Researcher: How does a small protein grip a surface that mixes oily side chains, exposed backbone and charged groups? That is the problem posed by this site on an acyl-homoserine-lactone synthase from Microvirga.

The target is: MVKVHVVTRENASRYGQALHDYFRLRHLIYVEERGWEDLRRPDGLERDQFDTDAAVHLIAMEGREVVGGSRMIPMSAPTLLSDVFPHLVQRGKLPRDQAAIEWTRMFVAPAHRTGHRERSVAGALFCAVMEYCHAIGATSVGGVMETFWLPRWQRFGWTTRVLGLPEDIAGCMTLAAFMDVDRKALDGVRAATGWPGSVLARREASEDEPALSLLAS

The starting minibinder, 67 residues long, is: VDRFLRLLLDVQKIFKEDGLNFTFTPKQVRQFRKHAKKYFSDFGFDDDDDDDDDIDDDELEELLEEE

In silico complex, binder last:
């Protein structure tokens, strides 16, 4: 029922309404619900300086309805961690290669937020993040996050590498961390969320794009 | 120990296992309880709505430093 679509620069023209609804949902959640007023836009579409051609949007859909999403950016491009919060990296190295993926903008539409149900939209998105990162050959995913996410990654069986001590940012203790991308991580999140297999939508055959063929290698 | 406090103790344990020394203060625990509700509702987590204002700062500090 729920499928997560991998939307890139190359296939964005096939997702016009879904992308509009996705950015409007981001505005509803990050500006109106969470109070990030610096992200407010007059057109009601939340985009920031990191929504570049390098950004990949994971869009959860039920039929034609956008029900949630997340953003993936390779650390070889400008990211929130590299450009705004590099000081959160206090040990190890700030990754700058394409095998490390920044994960931001994890959200679920208000009408689709439900308790501990198996096969939730949030569960599909957690699975999609690992499935996508694994498919493109990434080795790690993470970035800037609140501390209270760490026990959830542990429950998924994810190996998490914390890069420094947390800092109070806008009332939340916030840190930089990356989680390993591997078969264990994918199997663990599938077991924990009740999603038994692939949640990624198939590409439509009528628009064949070279960038998506590179995801397989 | 309610679910939220257990969550923060788990965070501290993860830091300790990763070789980093980090402990929340009682003030941070109270502040984050208010903020975390938004994130937990967004992602289908049930959060414990029981705000335990009866635990004093010394008792809470002891629990936070146990690890």
């Amino acid at each position: 029922m729920v499928k997560v679509h991998v939307v890139t620069r190359e296939n964005a023209s096939r997702y016009g309404q879904a992308l509009h609804d996705y950015f409007r949902l981001r505005h509803l959640i990050y500006v109106e619900e969470r109070g990030w007023e610096d992200l407010r836009r007059p057109d009601g579409l939340e985009r920031d300086q990191f929504d570049t051609d390098a950004a990949v949007h994971l869009i959860a859909m039920e039929g034609r309805e956008v029900v949630g999403g997340s953003r993936m950016i390779p650390m070889s491009a400008p990211t929130l961690l590299s450009d705004v919060f590099p000081h959160l990296v206090q040990r190890g190295k700030l990754p700058r290669d394409q095998a490390a993926i920044e994960w931001t903008r994890m959200f679920v539409a208000p009408a689709h937020r439900t308790g501990h149900r198996e096969r939730s939209v949030a569960g599909a998105l957690f699975c999609a993040v690992m499935e996508y990162c694994h498919a493109i050959g990434a080795t790690s995913v993470g970035g800037v996050m609140e501390t209270f996410w760490l026990p959830r990654w542990q429950r998924f069986g994810w190996t998490t590498r914390v890069l420094g001590l947390p800092e109070d940012i806008a009332g939340c203790m916030t840190l930089a961390a990356f989680m390993d991308v591997d078969r264990k991580a994918l199997d663990g999140v599938r077991a924990a969320t009740g999603w038994p297999g692939s949640v990624l939508a198939r590409r439509e055959a009528s628009e064949d794009e070279p960038a998506l063929s590179l995801l397989a290698s | 120990v309610d679910r939220f406090l257990r969550l923060l103790l788990d965070v501290q344990k993860i830091f300790k296992e990763d070789g980093l020394n980090f402990t929340f203060t009682p003030k941070q625990v109270r502040q984050f309880r208010k903020h975390a509700k938004k994130y937990f509702s967004d992602f289908g987590f049930d959060d414990d709505d029981d705000d335990d204002d009866d635990i004093d700062d010394d008792e809470l500090e002891e629990l936070l430093e146990e690890e």

Modeller: The binder meets the site with two helices and their adjoining loops. All structures and binding effects here come from computation, not experiment. Each round changes the best design so far and is judged against it.

Researcher: What does Phe43Ile do in the binder's second helix?

Modeller: Phe43 nestles among target Met106, Val108, Ala122 and Trp149. The change is predicted to impair binding. Isoleucine reaches only Trp149, so being hydrophobic is probably not enough without the ring's size and shape.

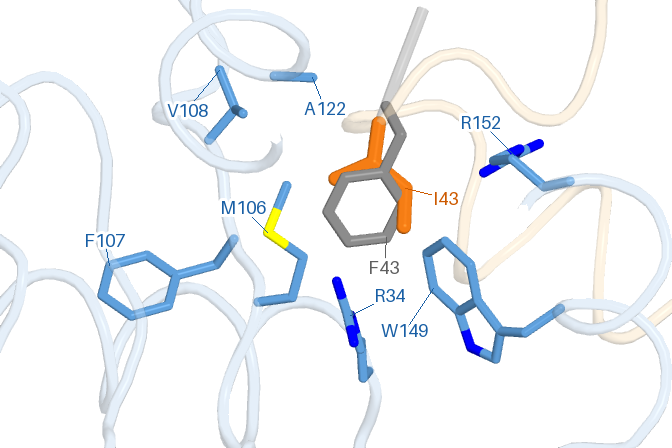
Phe43Ile near target Met106, Val108 and Trp149, with the old side chain gray, the new one orange and target residues blue. Only one of the repeated predictions is pictured each time, with dashes for its possible hydrogen bonds; the text follows the consensus of the predictions, so the two can differ.

Researcher: And Gln31His, in the same helix?

Modeller: Gln31 just grazes target Asp168 and Gly171. Predicted binding is about the same, so glutamine stays. Histidine rests against Gly171 and hydrogen-bonds to its backbone, perhaps only replacing a bond with water.

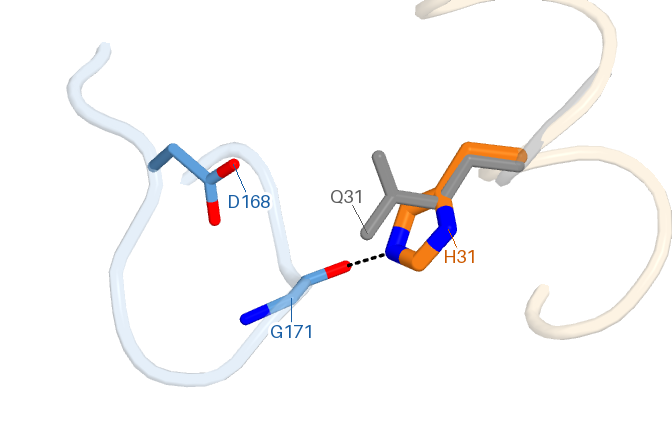
Gln31His beside target Asp168 and Gly171.

Researcher: What about Gly44His, in the loop after that helix?

Modeller: Gly44 lightly brushes target Gly115 and His116. The prediction hardly moves, and glycine remains. Histidine lies against both and bonds to the His116 backbone, but these added contacts bring no evident benefit.

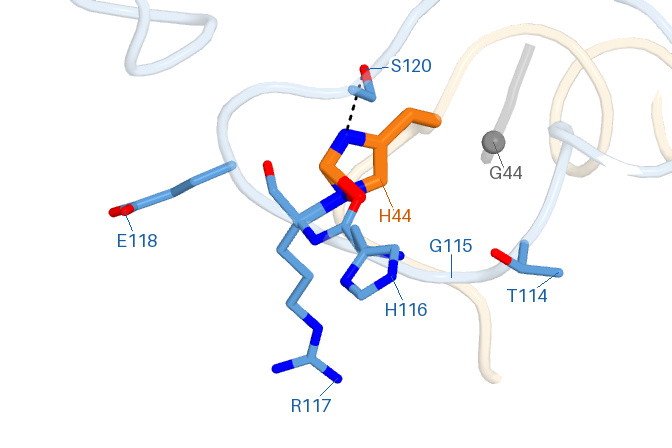
Gly44His near target Gly115 and His116.

Researcher: How does Phe40Lys fare?

Modeller: Phe40, in the second helix, leans on target Phe148. Lysine is predicted to impair binding and is dropped. It finds no lasting partner, and contacts shift elsewhere, with binder Phe22 leaving target Met173. Either the missing ring or those shifts could be responsible.

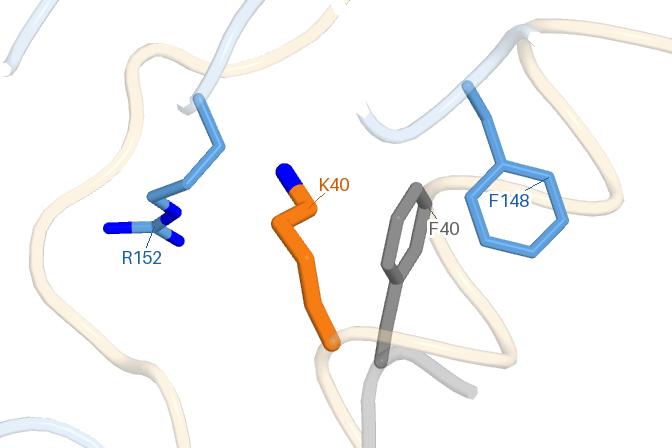
Phe40Lys with target Phe148 and Arg152.

Researcher: What happens with Asp18Asn, in the first helix?

Modeller: Asp18 forms a salt bridge with target Arg91, and hydrogen bonds with Arg91 and the Val162 backbone. The change is predicted to improve binding, making this the best design so far. Asparagine gives up Arg91, bonds to the backbones of target Thr160 and Val162, and sits against Arg161 and Val162. An amide both donates and accepts hydrogen bonds, which may suit this strand better than a charge.

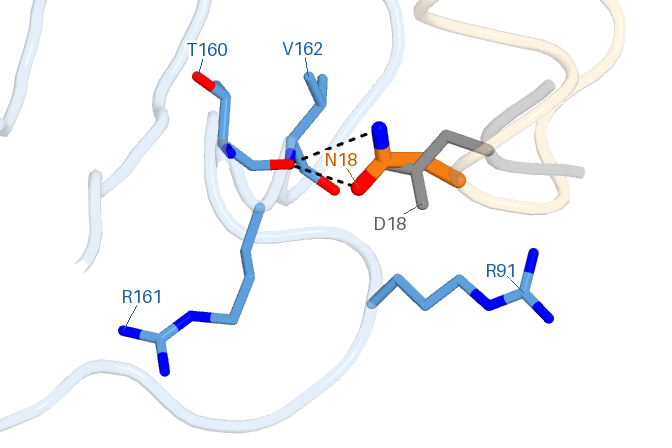
Asp18Asn among target Arg91, Thr160, Arg161 and Val162.

Researcher: With Asn18 carried forward, what does Ile14Gln do?

Modeller: Ile14, a helical turn earlier, contacts target Leu150 and Gln154. Glutamine is predicted to impair binding severely. It merely skims target Thr160, and binder Asn18 loses its bond to target Val162. Isoleucine probably supplies nonpolar packing that also steadies its neighbour, and it is retained.

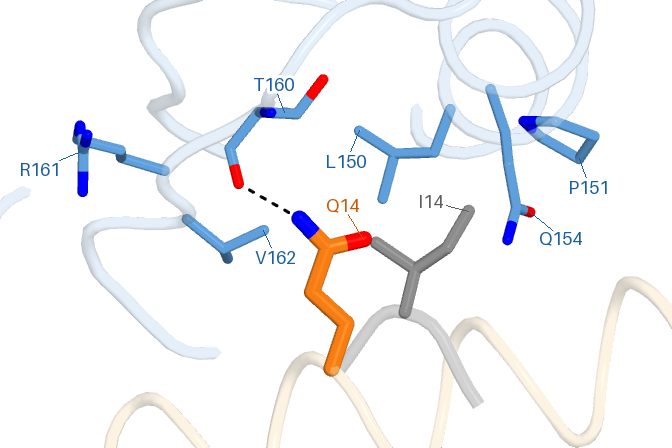
Ile14Gln near target Leu150, Gln154 and Thr160.

Researcher: And Phe24Asp+Phe32Met together?

Modeller: Phe24, in the loop between the helices, touches target Met173, while Phe32 in the second helix covers target Thr147 and Phe148. The pair is predicted to impair binding and is discarded. Aspartate scarcely reaches Met173, and methionine keeps only Phe148. Reduced packing is a plausible cause, though neither change can be singled out.

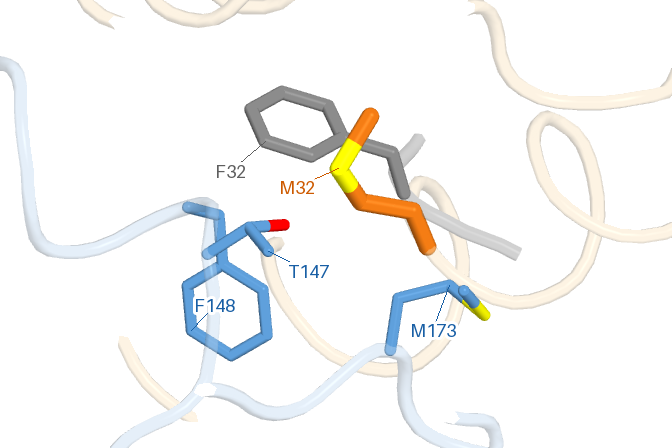
Phe32Met with target Thr147, Phe148 and Met173.

Researcher: What comes of Leu20Asn+Phe24Met, both in that connecting loop?

Modeller: Leu20 lies against target Arg91, Val162 and Gly164, and Phe24 against Met173. These changes are predicted to impair binding greatly, so neither is kept. The variant cannot be placed reliably on the target, leaving its contacts unknown. Losing leucine's nonpolar bulk may matter, but so may losing the ring.

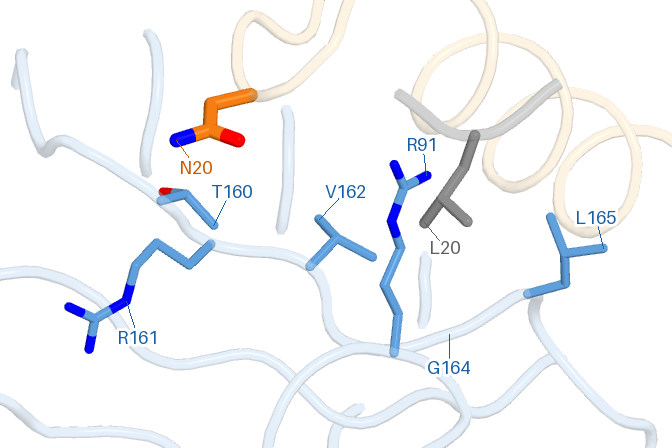
Leu20Asn, laid onto the earlier design's pose, near target Arg91, Val162 and Gly164.

Researcher: How about Gln31Tyr+Ala36Phe, in the second helix?

Modeller: In the best design so far, Gln31 hydrogen-bonds to target Asp168 and the Gly171 backbone, and Ala36 touches target Phe148. Together the changes are predicted to impair binding, and both are dropped. Tyrosine bonds to target Glu146 and meets Phe148, Cys172 and Met173, whereas phenylalanine makes no stable contact. A ring may fit poorly where alanine sits, although this round cannot separate the two effects.

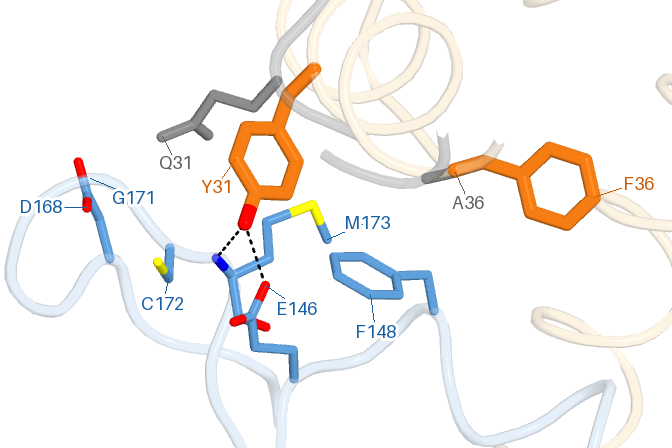
Gln31Tyr+Ala36Phe near target Glu146, Phe148, Asp168 and Met173.

Researcher: What does Leu7Ile+Leu20Tyr give?

Modeller: Leu7, in the first helix, touches target Pro151, and Leu20 still meets target Arg91, Val162 and Gly164. Predicted binding is essentially unchanged, so both leucines stay. Isoleucine moves to target Phe148. Tyrosine keeps leucine's partners, adds target Leu165 and bonds to the Val162 and Gly164 backbones. Losses elsewhere, including binder Phe45 leaving target Phe126, may offset these gains.

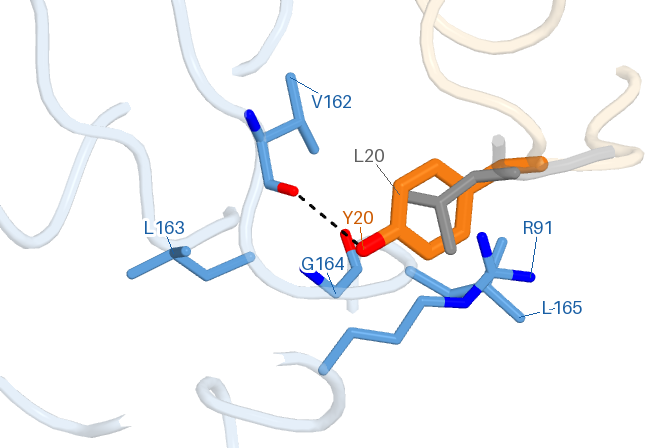
Leu20Tyr beside target Arg91, Val162, Gly164 and Leu165.

Researcher: And Tyr39Asp, in the second helix?

Modeller: Tyr39 rests on target Phe148 and Trp149. Modelled binding holds level, and the change is not adopted. Aspartate keeps Phe148 and forms a salt bridge with target Arg152, which may compensate for the lost aromatic contact.

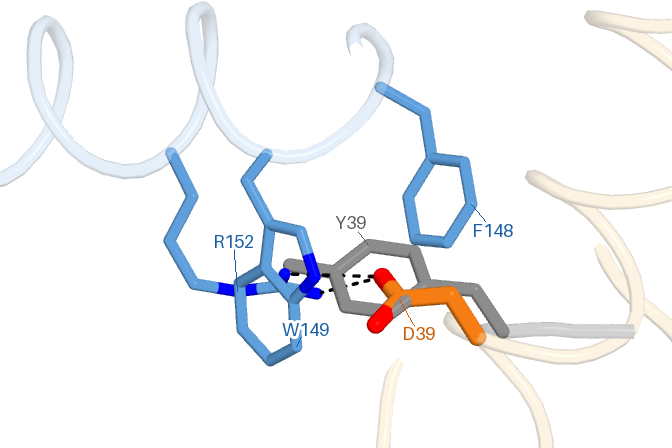
Tyr39Asp with target Phe148, Trp149 and Arg152.

Researcher: What about Gln28Thr, earlier in that helix?

Modeller: Gln28 touches target Met173. No real difference in binding is predicted, so glutamine remains. Threonine makes the same contact, suggesting that the longer amide side chain is not essential.

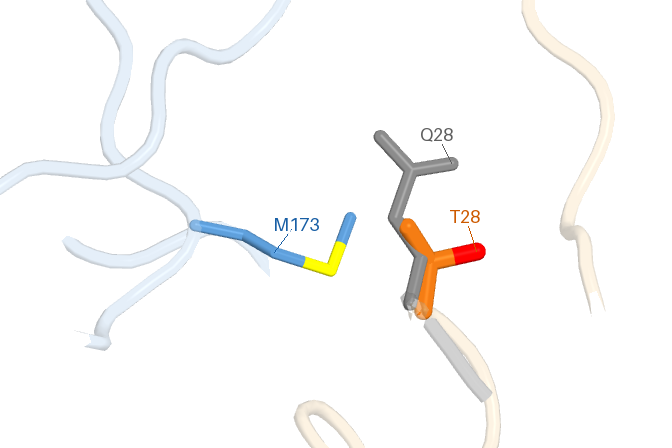
Gln28Thr beside target Met173.

Researcher: How does Phe15Asp+Tyr39Phe turn out?

Modeller: Phe15 reaches from the first helix into a patch of target Leu150, Val162, Leu165, Pro166 and Leu175, while Tyr39 lies on target Phe148 and Trp149. The pair is predicted to impair binding sharply and is rejected. No trustworthy bound arrangement emerges. Placing a charge in that oily patch is the likelier cause, since position 39 tolerates even aspartate, but the changes are not isolated.

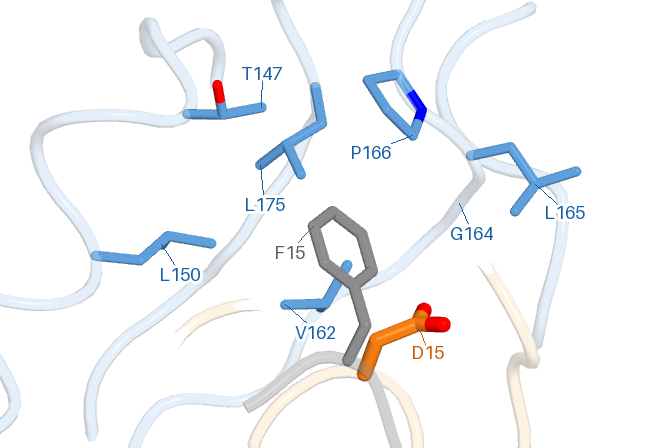
Phe15Asp among target Leu150, Val162, Pro166 and Leu175.

Researcher: What happens with Asn18His+Leu20Tyr?

Modeller: Asn18 bonds to the backbones of target Thr160 and Val162, and Leu20 contacts target Arg91, Val162 and Gly164. This combination is predicted to improve binding and becomes the best design so far. Histidine keeps the Thr160 bond and rests on Val162. Tyrosine retains leucine's contacts, adds target Leu165 and bonds to the Val162 and Gly164 backbones. The two may complement each other along this stretch. Neither earns sole credit, especially as Leu20Tyr shows no gain when paired with Leu7Ile.

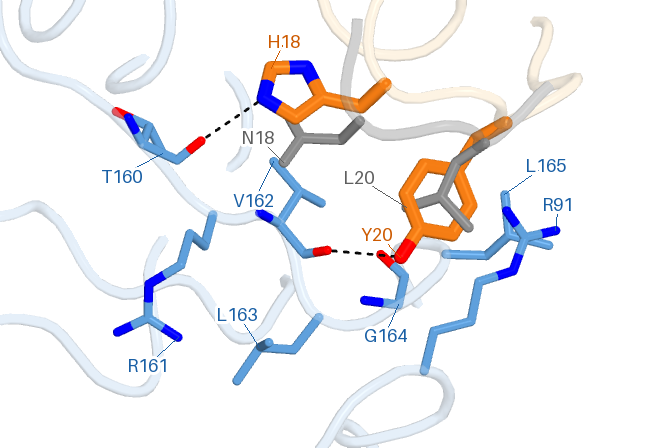
Asn18His+Leu20Tyr along target Thr160, Val162, Gly164 and Leu165.

Researcher: With His18 and Tyr20 in place, what does Phe15Trp+Phe40Arg do?

Modeller: Phe15 now contacts target Thr147, Leu150, Val162, Pro166 and Leu175, while Phe40 has no persistent partner. The changes are predicted to impair binding heavily, so both phenylalanines stay. Tryptophan bonds to the target Gly164 backbone but loses Leu150 and Val162, and binder Tyr20 also lets go of Val162. The larger ring may fit badly. Arginine has no persistent partner either, yet could still contribute to the result.

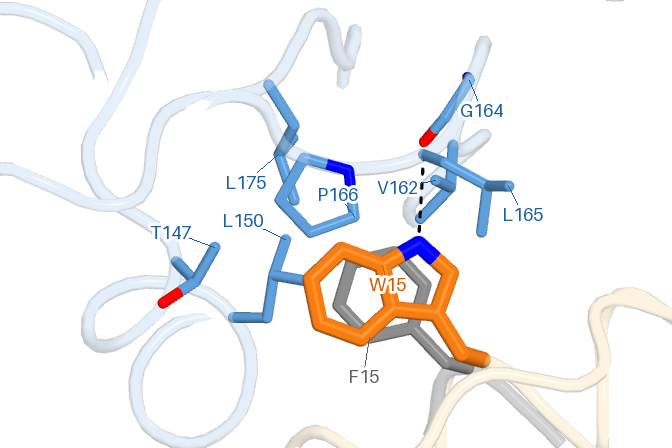
Phe15Trp among target Leu150, Val162, Gly164 and Pro166.

Researcher: And Leu7Asn+Asp46Glu?

Modeller: Leu7 touches target Pro151, and Asp46, in the loop after the second helix, has no settled contact. Binding is expected to stay much the same, and neither change is carried forward. Asparagine still meets Pro151 and glutamate remains unengaged, so both positions seem tolerant.

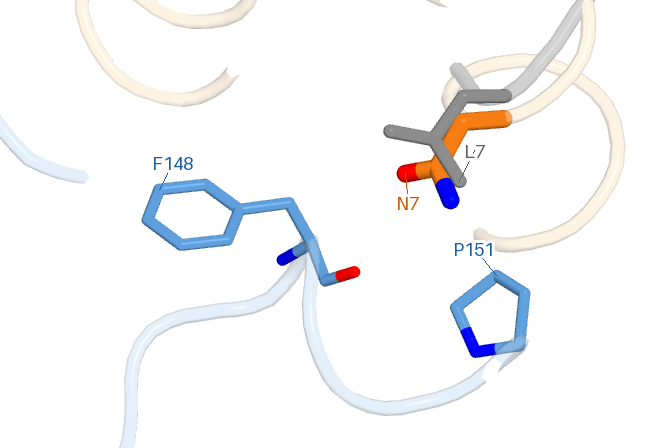
Leu7Asn near target Phe148 and Pro151.

Researcher: What is the effect of Asp42Glu, in the second helix?

Modeller: Asp42 forms salt bridges with target Arg34 and Arg113, close to the like charge of target Glu33. The change is predicted to be neutral, so aspartate stays. Glutamate loses a backbone hydrogen bond to Arg113 but keeps the same charged neighbours, suggesting that side-chain length matters little here.

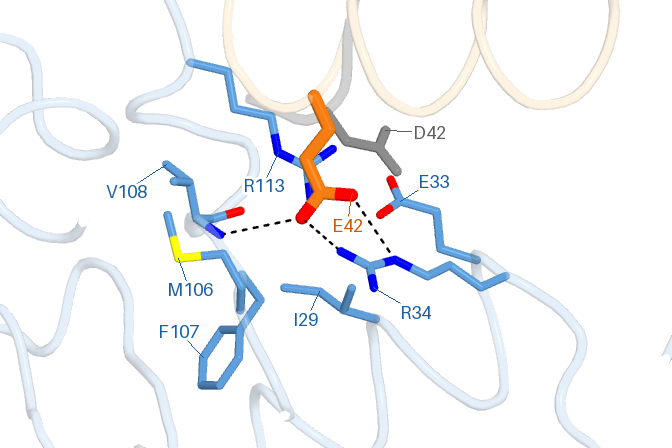
Asp42Glu with target Glu33, Arg34 and Arg113.

Researcher: Which design comes out best overall?

Modeller: The one carrying Asp18His+Leu20Tyr, reached by way of Asn18. It is predicted to bind far better than the start.

Its sequence is: VDRFLRLLLDVQKIFKEHGYNFTFTPKQVRQFRKHAKKYFSDFGFDDDDDDDDDIDDDELEELLEEE

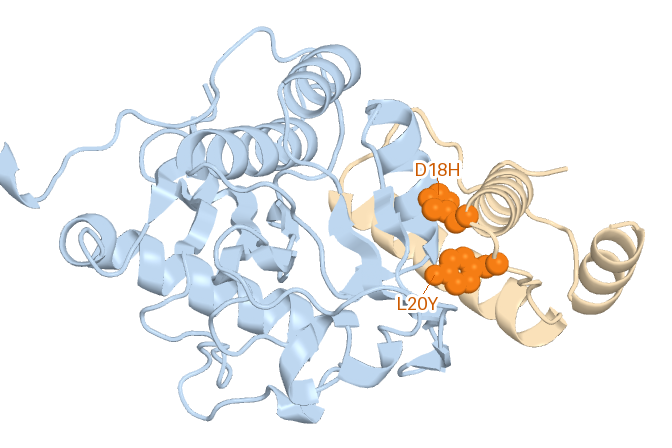
The whole final complex, with the target pale blue, the binder pale orange and the Asp18His+Leu20Tyr side chains as orange spheres.

Researcher: So what does this target want from a binder?

Modeller: The predictions favor hydrophobic anchors bordered by hydrogen bonds to the target's backbone. Single changes support nonpolar isoleucine at binder position 14, against target Leu150, and phenylalanine at 43, among target Met106, Val108 and Trp149. Phenylalanine also beats lysine at 40, although its contact comes and goes. Paired changes suggest, less directly, keeping binder Phe15, Phe24 and Phe32. Along the target backbone from Thr160 to Gly164, they favor histidine at binder position 18 together with tyrosine at 20, even at the cost of the starting salt bridge to target Arg91.

Binder positions 7, 28, 39, 44 and 46 tolerate some variation, and either acid serves at 42. The predictions argue against polar or charged replacements at the anchors, a smaller side chain at 43 and probably a larger ring at 15. Extra contacts alone do not guarantee better predicted binding.